# Designing a minibinder against a transcriptional regulator

Target sequence (a transcriptional regulator, possibly one domain of it): MRPDTAVATTQEPRQNADNGFDTWRALQKATDKKRADILADIVGHPKGMPSVEELEYMNPPLSDDAIRRHLKTLEGVDVVREREFEPGERLRDYPYKFYELTETARDLFDRNGLFPEDAWRRQYRAVEKTARIREIEEMPRPET

Starting binder sequence: NESQEEAAEKGFDIEELYSEDDQNKLQVLLVYRFEKIAEELGLVEKIDEDEEDELQLKAFEKLMSILEKEEFENKEEIFKLIDKVIKEALSQ

Predicted complex (target, then binder):
């Protein structure tokens, strides 16, 4: 039996856990304070798929490089994934790479009460944005 | 815009995390508390990310080891234990 037990170590394999998704590492990386702020913005974004430029605008203490490093970390644990316009669909001087939650991460967060969409969408919408950030927000996103 | 840190802290309601018997919620609280305690102790810029990851894992393993061996009557005792294992890990 199982899931009600109060105690296990992170080194013990979970029953029926298949490869590819390490819940311990995913939660560890997702709940770091700075990465949690980025994830809240991904969840709160009207299209669920911000660019780095939008994330940098929303997180002024973090540089472009820091945001890219955090996104790489989150990709490495399958919490976010990158979506990219095909070369012929790209607009010069506009973002063409965007980031969204994986389905696995959305399920994990929902089961654990993390990153509720309604709350974060309200907070994201309330932020005053420049004309450029509003323009990027309204751009279509790459098709899945 | 208010700090994204404050918004993230509101998203981790401690009572919701402790309303379920779930190691995942204990982990989330431990990682959250770890970052707060490290900040309070002035250690944020002294610990790189790999070291922070390792210390968080050590603290969590210690927490689980203690919980495996003892029974606790309320969440406050567990909260105090979480802070204790974090401070022990950070004092290395």
């Amino acid at each position: 039996m199982r899931p009600d037990t109060a105690v296990a170590t992170t080194q013990e394999p979970r029953q029926n856990a298949d490869n590819g998704f390490d819940t311990w590492r995913a939660l560890q990386k997702a709940t770091d304070k700075k990465r949690a702020d980025i994830l809240a913005d991904i969840v709160g974004h009207p299209k669920g798929m911000p660019s780095v430029e939008e994330l940098e605008y929303m997180n002024p203490p973090l540089s472009d490089d820091a945001i890219r490093r955090h996104l790489k970390t989150l990709e490495g644990v399958d919490v976010v994934r990158e979506r990219e316009f095909e070369p012929g669909e790209r607009l010069r001087d506009y973002p063409y790479k965007f980031y969204e939650l994986t389905e696995t991460a959305r399920d994990l967060f929902d089961r654990n009460g993390l990153f509720p969409e309604d709350a974060w969408r309200r907070q994201y919408r309330a932020v005053e944005k420049t004309a450029r950030i509003r323009e990027i927000e309204e751009m279509p996103r790459p098709e899945t | 815009n208010e700090s994204q840190e404050e918004a993230a802290e509101k998203g981790f309601d401690i009572e919701e995390l402790y309303s379920e018997d779930d190691q995942n919620k204990l982990q989330v609280l431990l990682v959250y508390r770890f970052e707060k305690i490290a900040e309070e102790l002035g250690l944020v810029e002294k610990i790189d990310e790999d070291e922070e990851d390792e210390l968080q894992l050590k603290a969590f393993e210690k927490l689980m080891s203690i919980l495996e061996k003892e029974e606790f009557e309320n969440k406050e005792e567990i909260f105090k234990l979480i802070d204790k294992v974090i401070k022990e890990a950070l004092s290395q």

All structures and outcomes here were computed predictions, not laboratory measurements.

## Binder helices 2 and 3 and their surroundings

The first mutant combined L17V and E39D. Binder Leu17 lay in a loop without steady target contact, while Glu39, in helix 2, formed a salt bridge with target Lys33. The predicted verdict for binding was essentially no change, and the starting design remained the current lead. The pose shifted and neither new residue engaged the target, suggesting that the salt bridge was dispensable.

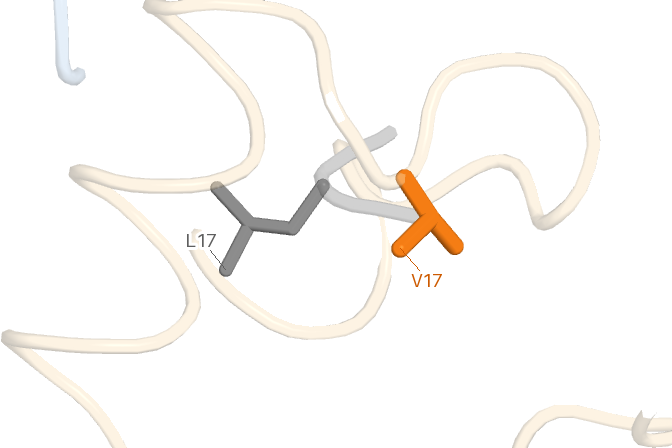
L17V, with the old binder overlaid on the new pose, the old side chain gray and the new orange; target residues, blue in other close-ups, are too distant to appear. Only one of the repeated predictions is pictured each time, with dashes for its possible hydrogen bonds; the text counts only contacts that most of the models share.

The next mutant carried Q4Y, K25E and V28L. Gln4, in binder helix 1, had no steady partner; in helix 2, Lys25 rested against target Asn112, and Val28 against target Thr31 and Leu114. Following these replacements, the modelled complex was less stable. No reliable pose emerged, so contacts could not show which replacement was responsible.

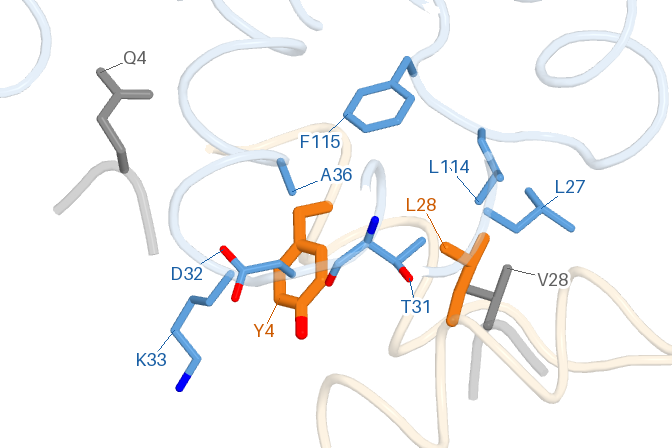
Q4Y and V28L overlaid on the earlier pose, with target Leu27, Thr31, Leu114 and Phe115.

D21L and F60Y changed binder Asp21, which had no steady contact, and Phe60, which lay against target Trp24 from helix 3. With both in place, predicted binding was about the same as for the current lead, and neither was kept. Tyr60 preserved the aromatic contact, while Leu21 grazed the target's N-terminus. In the shifted pose, gains such as a salt bridge from binder Lys10 to target Asp41 may have offset the separation of binder Val28 from target Leu114.

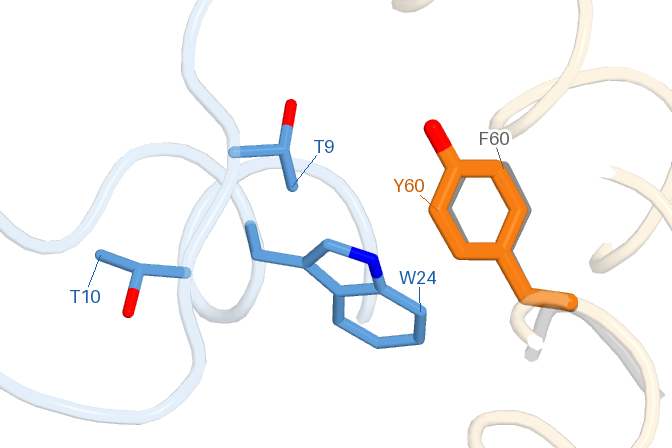
F60Y beside target Thr9, Thr10 and Trp24.

N1Q, D53T and E61Q came next. Binder Asn1 had no steady partner and Glu61 only brushed target Gln11, but Asp53, in helix 3, formed a salt bridge with target Lys29 and held target Gln28 through packing and a backbone hydrogen bond. The computed verdict was impaired binding. The mutant could not be placed with confidence; losing the negative charge opposite target Lys29 was one plausible cause.

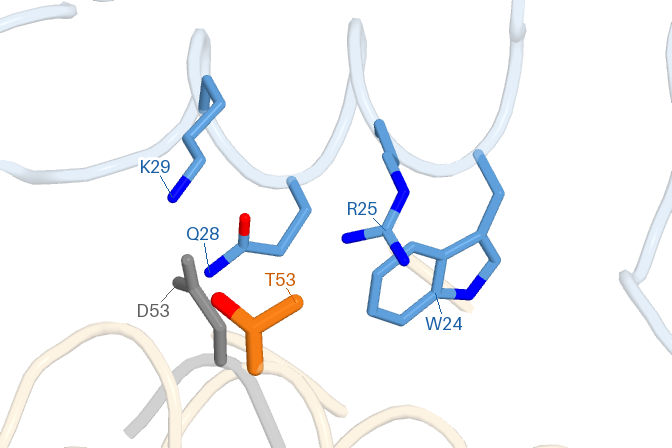
D53T with target Trp24, Arg25, Gln28 and Lys29.

L17F acted alone on the binder's loop leucine, which lay outside the interface. Following this replacement, the complex was predicted to be about equally stable, and the current lead stood. The pose moved, but Phe17 found no partner either. Together with the earlier valine, this suggested that side-chain size mattered little here.

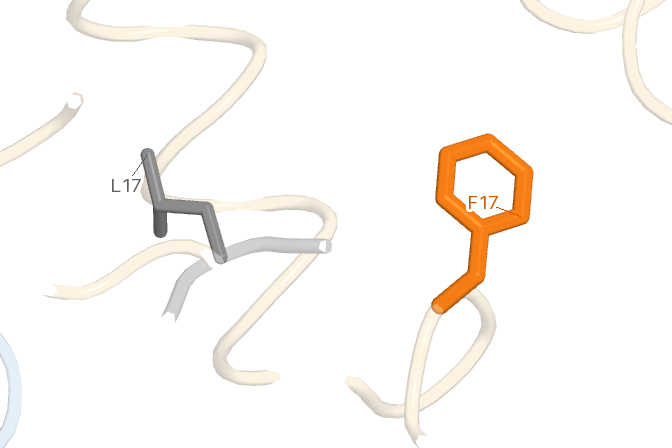
L17F, with the old binder overlaid on the new pose and no target residue near enough to draw.

D53T, L57K and M64L all fell in binder helix 3. Asp53 engaged target Gln28 and Lys29, Leu57 leaned on target Trp24, and Met64 had no steady contact. With these replacements, predicted binding was weaker than for the current lead. The pose was uncertain, but removing a salt bridge and putting a charge into a hydrophobic contact could each have contributed.

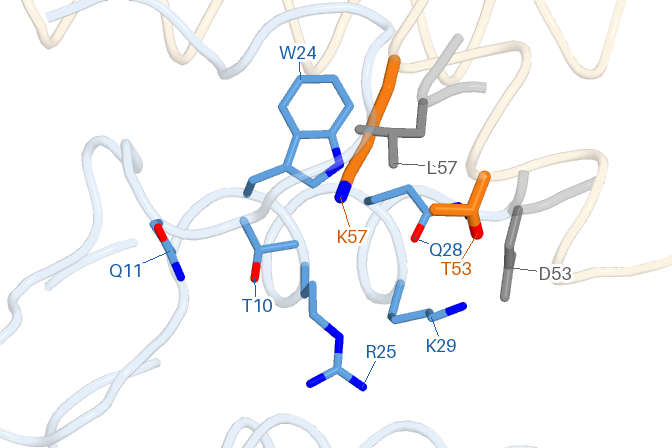
D53T and L57K with target Trp24, Gln28 and Lys29.

## Binder helices 1 and 2 and the target's loops

A7E, K25N and Q56L altered all three helices. Binder Ala7 had no steady partner, Lys25 touched target Asn112, and Gln56 hydrogen-bonded to target Gln28. When these were introduced, the predicted verdict was severe impairment. No dependable pose was found. Leucine could not supply glutamine's side-chain hydrogen bond, although its share of the damage was unknown.

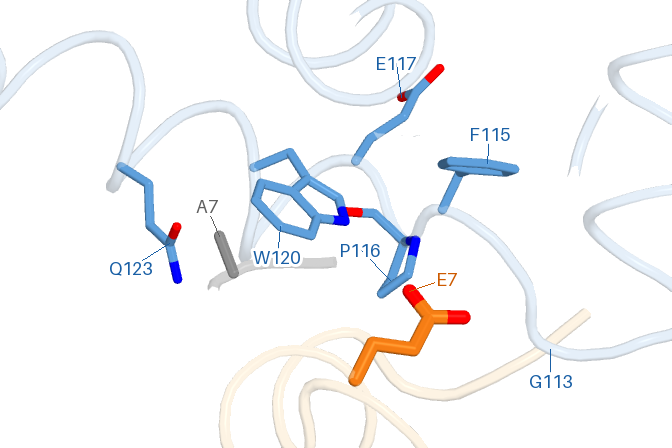
A7E overlaid on the earlier pose, with target Gly113, Pro116, Glu117 and Trp120.

A7R and G11M replaced two small residues of binder helix 1, neither in steady contact with the target. Following these replacements, the modelled complex was far more stable, and this mutant became the current lead. Arg7 hydrogen-bonded to the backbone of target Gly113 and lay against target Pro116, while Met11 covered target Asn112 and Gly113. As the pose shifted, binder Asn1 gained a hydrogen bond to target Gln123 and binder Gln4 one to the backbone of target Phe115, although binder Val28 left target Leu114. The longer side chains probably let helix 1 reach a loop whose backbone groups were free to take partners. The credit belonged to the pair.

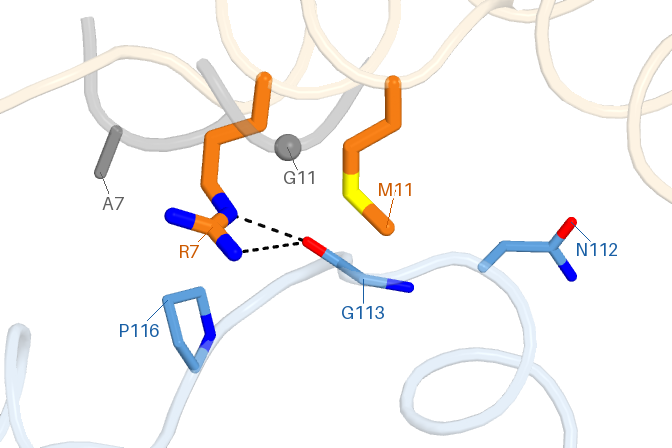
A7R and G11M with target Asn112, Gly113 and Pro116, the old binder overlaid on the new pose.

R7E, E20S and D21T followed. Binder Arg7 held target Gly113 and Pro116, Glu20 touched target Arg14, and Asp21 now rested on target Asn112. With the three in place, predicted binding was far weaker than for the current lead. None of the new residues made steady contact, and binder Asn1 and Gln4 lost their hydrogen bonds. Glutamate's inability to donate a hydrogen bond to a backbone carbonyl may have helped release helix 1.

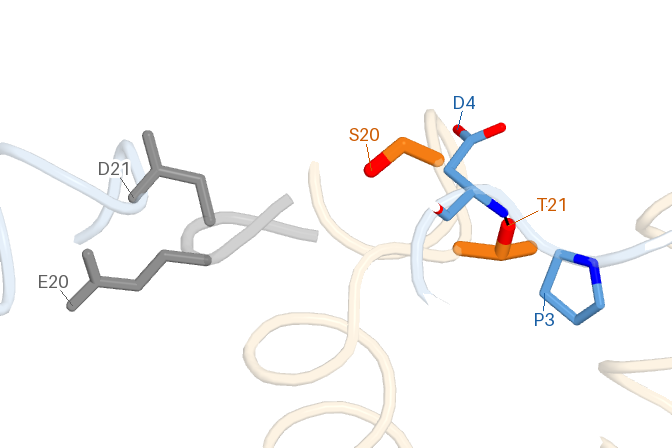
D21T and E20S with target Pro3 and Asp4, the old binder overlaid on the new pose.

D21E and E35D changed the lengths of two acidic side chains in binder helix 2. Asp21 touched target Asn112, and Glu35 sat near the similarly charged target Asp32. The computed verdict was a large impairment. Glu21 only skimmed target Arg111 and Asn112, Asp35 still faced a like charge, and binder Asn1 and Lys25 lost contacts. Preserving charge was apparently insufficient when reach changed.

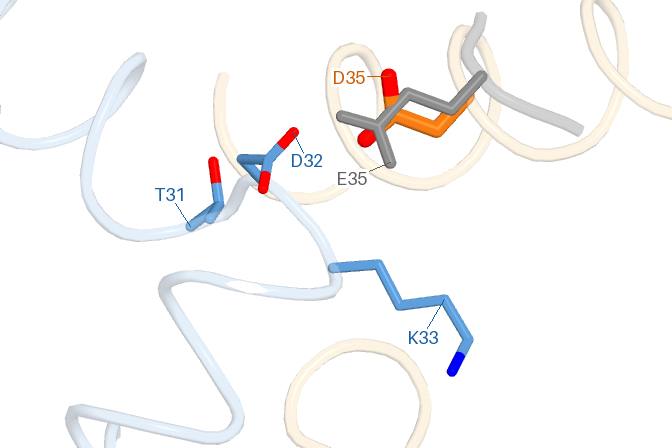
E35D beside target Thr31, Asp32 and Lys33.

K36D reversed the charge of a binder helix 2 residue that had no steady target contact. Following this replacement, the complex was predicted to be less stable. Yet Asp36 formed a salt bridge with target Lys33, and neighbouring binder residues gained packing. The contacts did not explain the loss, a reminder that an added salt bridge need not improve a design.

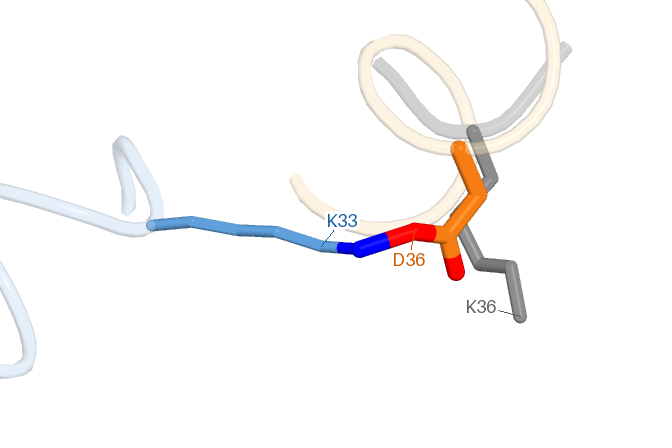
K36D beside target Lys33.

D21N and L57H changed binder Asp21, against target Asn112, and Leu57, against target Trp24. With both in place, modelled binding was much weaker than for the current lead. Asn21 made only glancing contact with target Arg111 and Asn112, whereas His57 still met the tryptophan. The lost negative charge, or a more polar neighbour for the indole ring, could have been responsible.

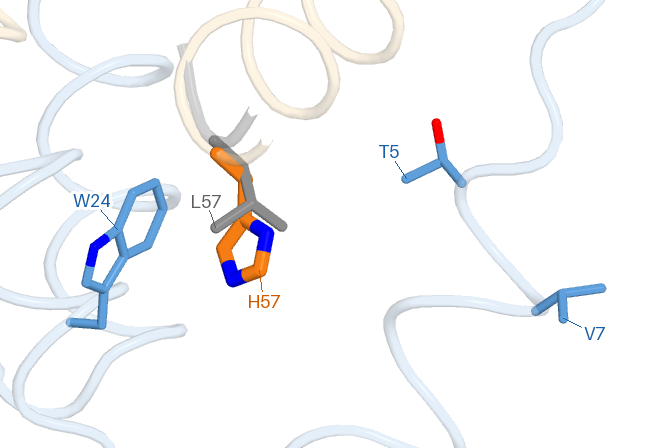
L57H with target Thr5, Val7 and Trp24.

Q4M was tested alone. Binder Gln4 lay against target Leu114 and Phe115 and hydrogen-bonded to the latter's backbone. The predicted verdict for binding was severe impairment. Met4 packed against target Thr31, Ala36 and Phe115 but lacked the hydrogen bond. Since neither this packing nor new helix 2 contacts compensated, the glutamine amide's bond to the loop appeared especially valuable.

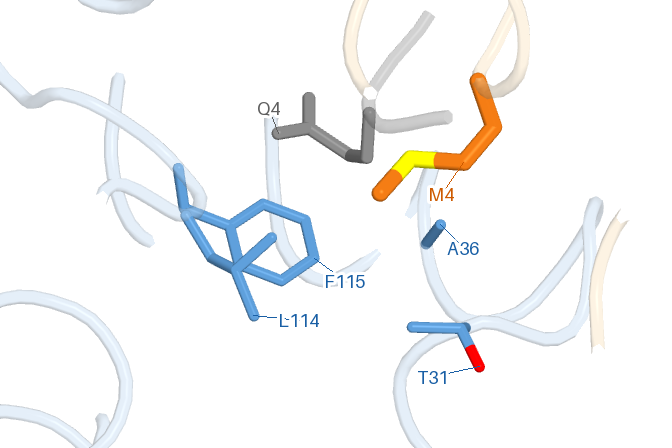
Q4M with target Thr31, Ala36, Leu114 and Phe115, the old binder overlaid on the new pose.

## Binder helix 2 and the surface from target Trp24 to Lys33

D22G, Q27A and E35Q all lay in binder helix 2. Asp22 had no steady partner, Gln27 touched target Trp24 and Leu27 and hydrogen-bonded to the tryptophan's backbone, and Glu35 faced target Asp32. Following these replacements, the modelled complex was more stable, and the mutant became the current lead. Gly22 made no steady contact, Ala27 still touched target Trp24, and Gln35 hydrogen-bonded to the backbone of target Thr31 and Lys33. Binder Val28 gained packing with target Leu27 and Leu114, and binder Val31 with target Trp24. Alanine may have let the helix settle closer while glutamine relieved charge repulsion, but neither effect was isolated.

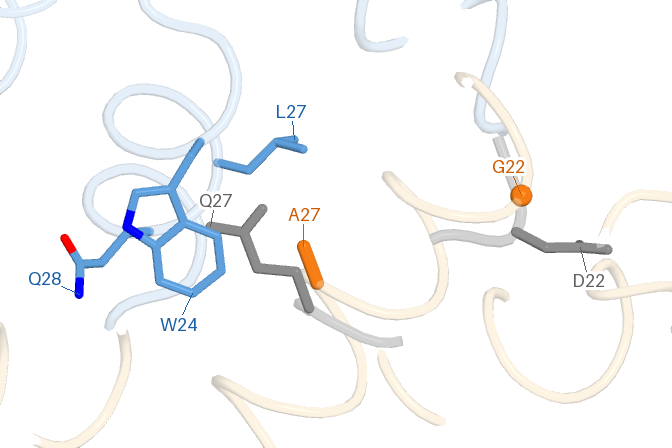
Q27A and D22G with target Trp24, Leu27 and Gln28.

N24D placed a charge at binder Asn24, which rested against target Leu27. With it in place, predicted binding was weaker than for the current lead. Asp24 kept that contact and, like binder Glu20, formed a salt bridge with target Arg14. However, the shifted pose lacked the current lead's salt bridge from binder Asp21 to target Arg111 and its hydrogen bond from binder Asn1 to target Gln123. The new attraction may have drawn the binder out of a better arrangement.

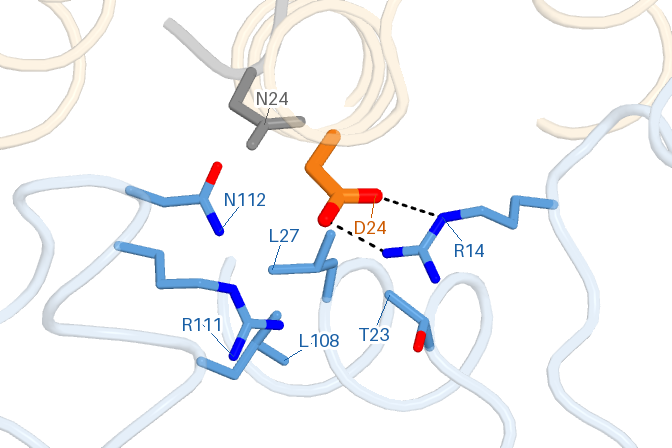
N24D with target Arg14, Leu27, Arg111 and Asn112.

E20D, D21G and Q35L were introduced together. Binder Glu20 grazed target Thr23 and Arg111, Asp21 paired with that arginine, and Gln35 bonded to the backbone of target Thr31 and Lys33. The computed verdict was greatly impaired binding. No trustworthy pose remained, possibly because polar anchors had been removed from both ends of the helix's contact surface.

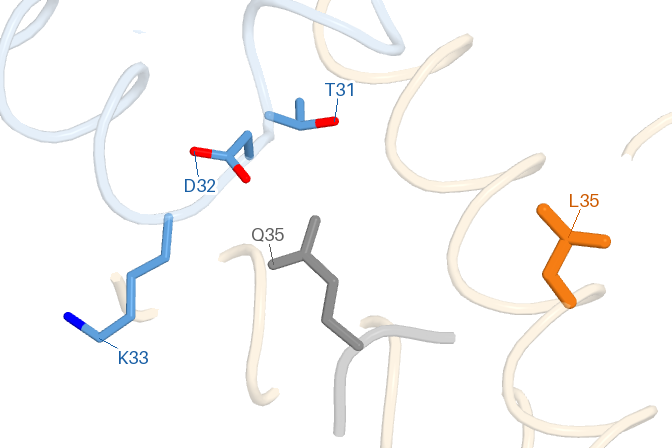
Q35L overlaid on the earlier pose, with target Thr31, Asp32 and Lys33.

Y32I exchanged the binder's aromatic Tyr32, which leaned on target Thr31, for a smaller, branched residue. Following this replacement, the complex was predicted to be more stable, and the mutant became the current lead. Ile32 only brushed target Thr31 in a shifted pose. The contacts offered no clear explanation, though reduced bulk may have allowed helix 2 to seat better.

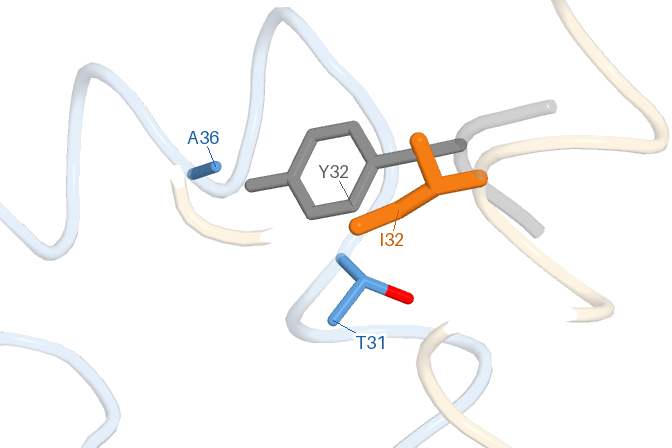
Y32I beside target Thr31 and Ala36.

R7K and A27I changed binder Arg7, bonded to the backbone of target Gly113, and Ala27, against target Trp24. With both in place, predicted binding was far weaker than for the current lead. Ile27 touched target Trp24 and Leu27, but Lys7 had no steady partner, and binder Gln4 and Lys25 lost hydrogen bonds as the pose moved. Lysine may have lacked arginine's reach and bonding geometry, or isoleucine may have wedged the binder outward.

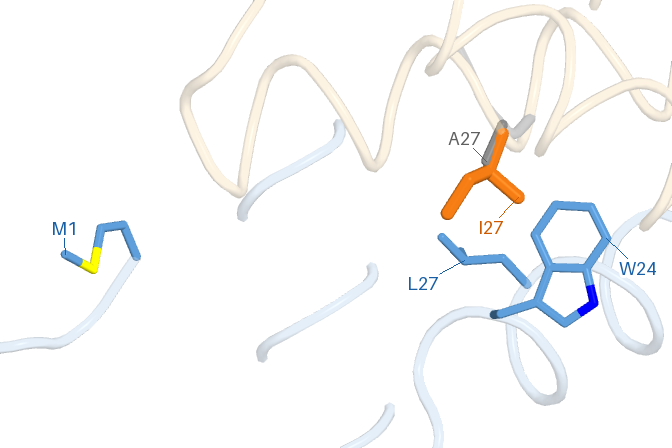
A27I with target Met1, Trp24 and Leu27.

D21S and E49L replaced two binder carboxylates. Asp21 paired with target Arg111, and Glu49, in helix 3, with target Lys29 and Arg35. The predicted verdict was a large impairment. Ser21 scarcely reached target Asn112, Leu49 had no steady contact, and binder Gln4 and Lys25 again lost hydrogen bonds. The missing salt bridges were the likely cause, though the two sites could not be weighed separately.

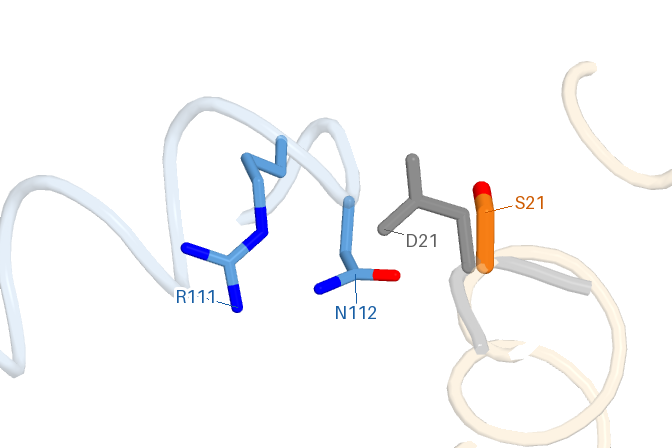
D21S beside target Arg111 and Asn112.

## The whole interface

The best design carried A7R, G11M, D22G, Q27A, Y32I and E35Q, and was predicted to bind far better than the starting design.

Final binder sequence: NESQEERAEKMFDIEELYSEDGQNKLAVLLVIRFQKIAEELGLVEKIDEDEEDELQLKAFEKLMSILEKEEFENKEEIFKLIDKVIKEALSQ

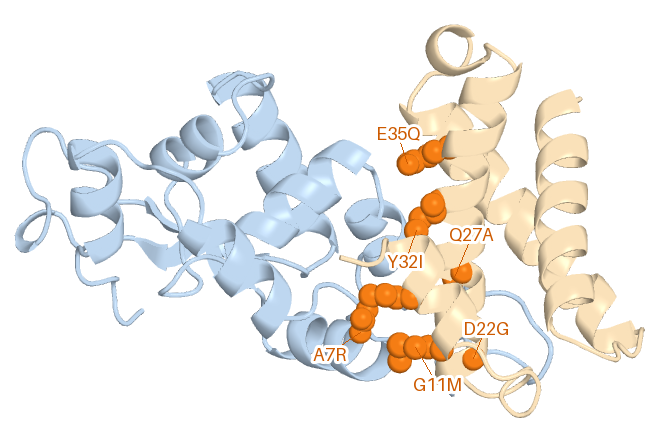
The final complex, with the target pale blue, the binder pale orange and side chains that differ from the start as orange spheres.

The predictions favored a compact hydrophobic centre. Binder Ala27, Val31, Leu57 and Phe60 gathered around target Trp24, while binder Val28 met target Leu27, Thr31 and Leu114. Isoleucine was preferred to tyrosine at binder position 32. Beside this centre, they favored helix 1 side chains able to reach the target's loop: Gln4 and Arg7 for backbone hydrogen bonds, and Met11 for packing. Of those three, only Gln4 was tested alone.

At the edges, the favored design set binder Asp21 against target Arg111, binder Glu49 against target Lys29 and Arg35, and binder Asp53 against target Lys29. Neutral glutamines at binder positions 35 and 56 hydrogen-bonded to target Asp32 and Gln28, respectively.

Single replacements argued against methionine at binder position 4 and aspartate at 24 or 36, despite the new contacts each made. Less certainly, because the replacements came in groups, the predictions disfavored losing Arg7, removing the paired carboxylates, enlarging Ala27 or making Leu57 polar. Overall, they favored hydrophobic packing around target Trp24, hydrogen bonds to the target's loop backbone, and acidic residues placed where they met basic partners without disturbing the other contacts.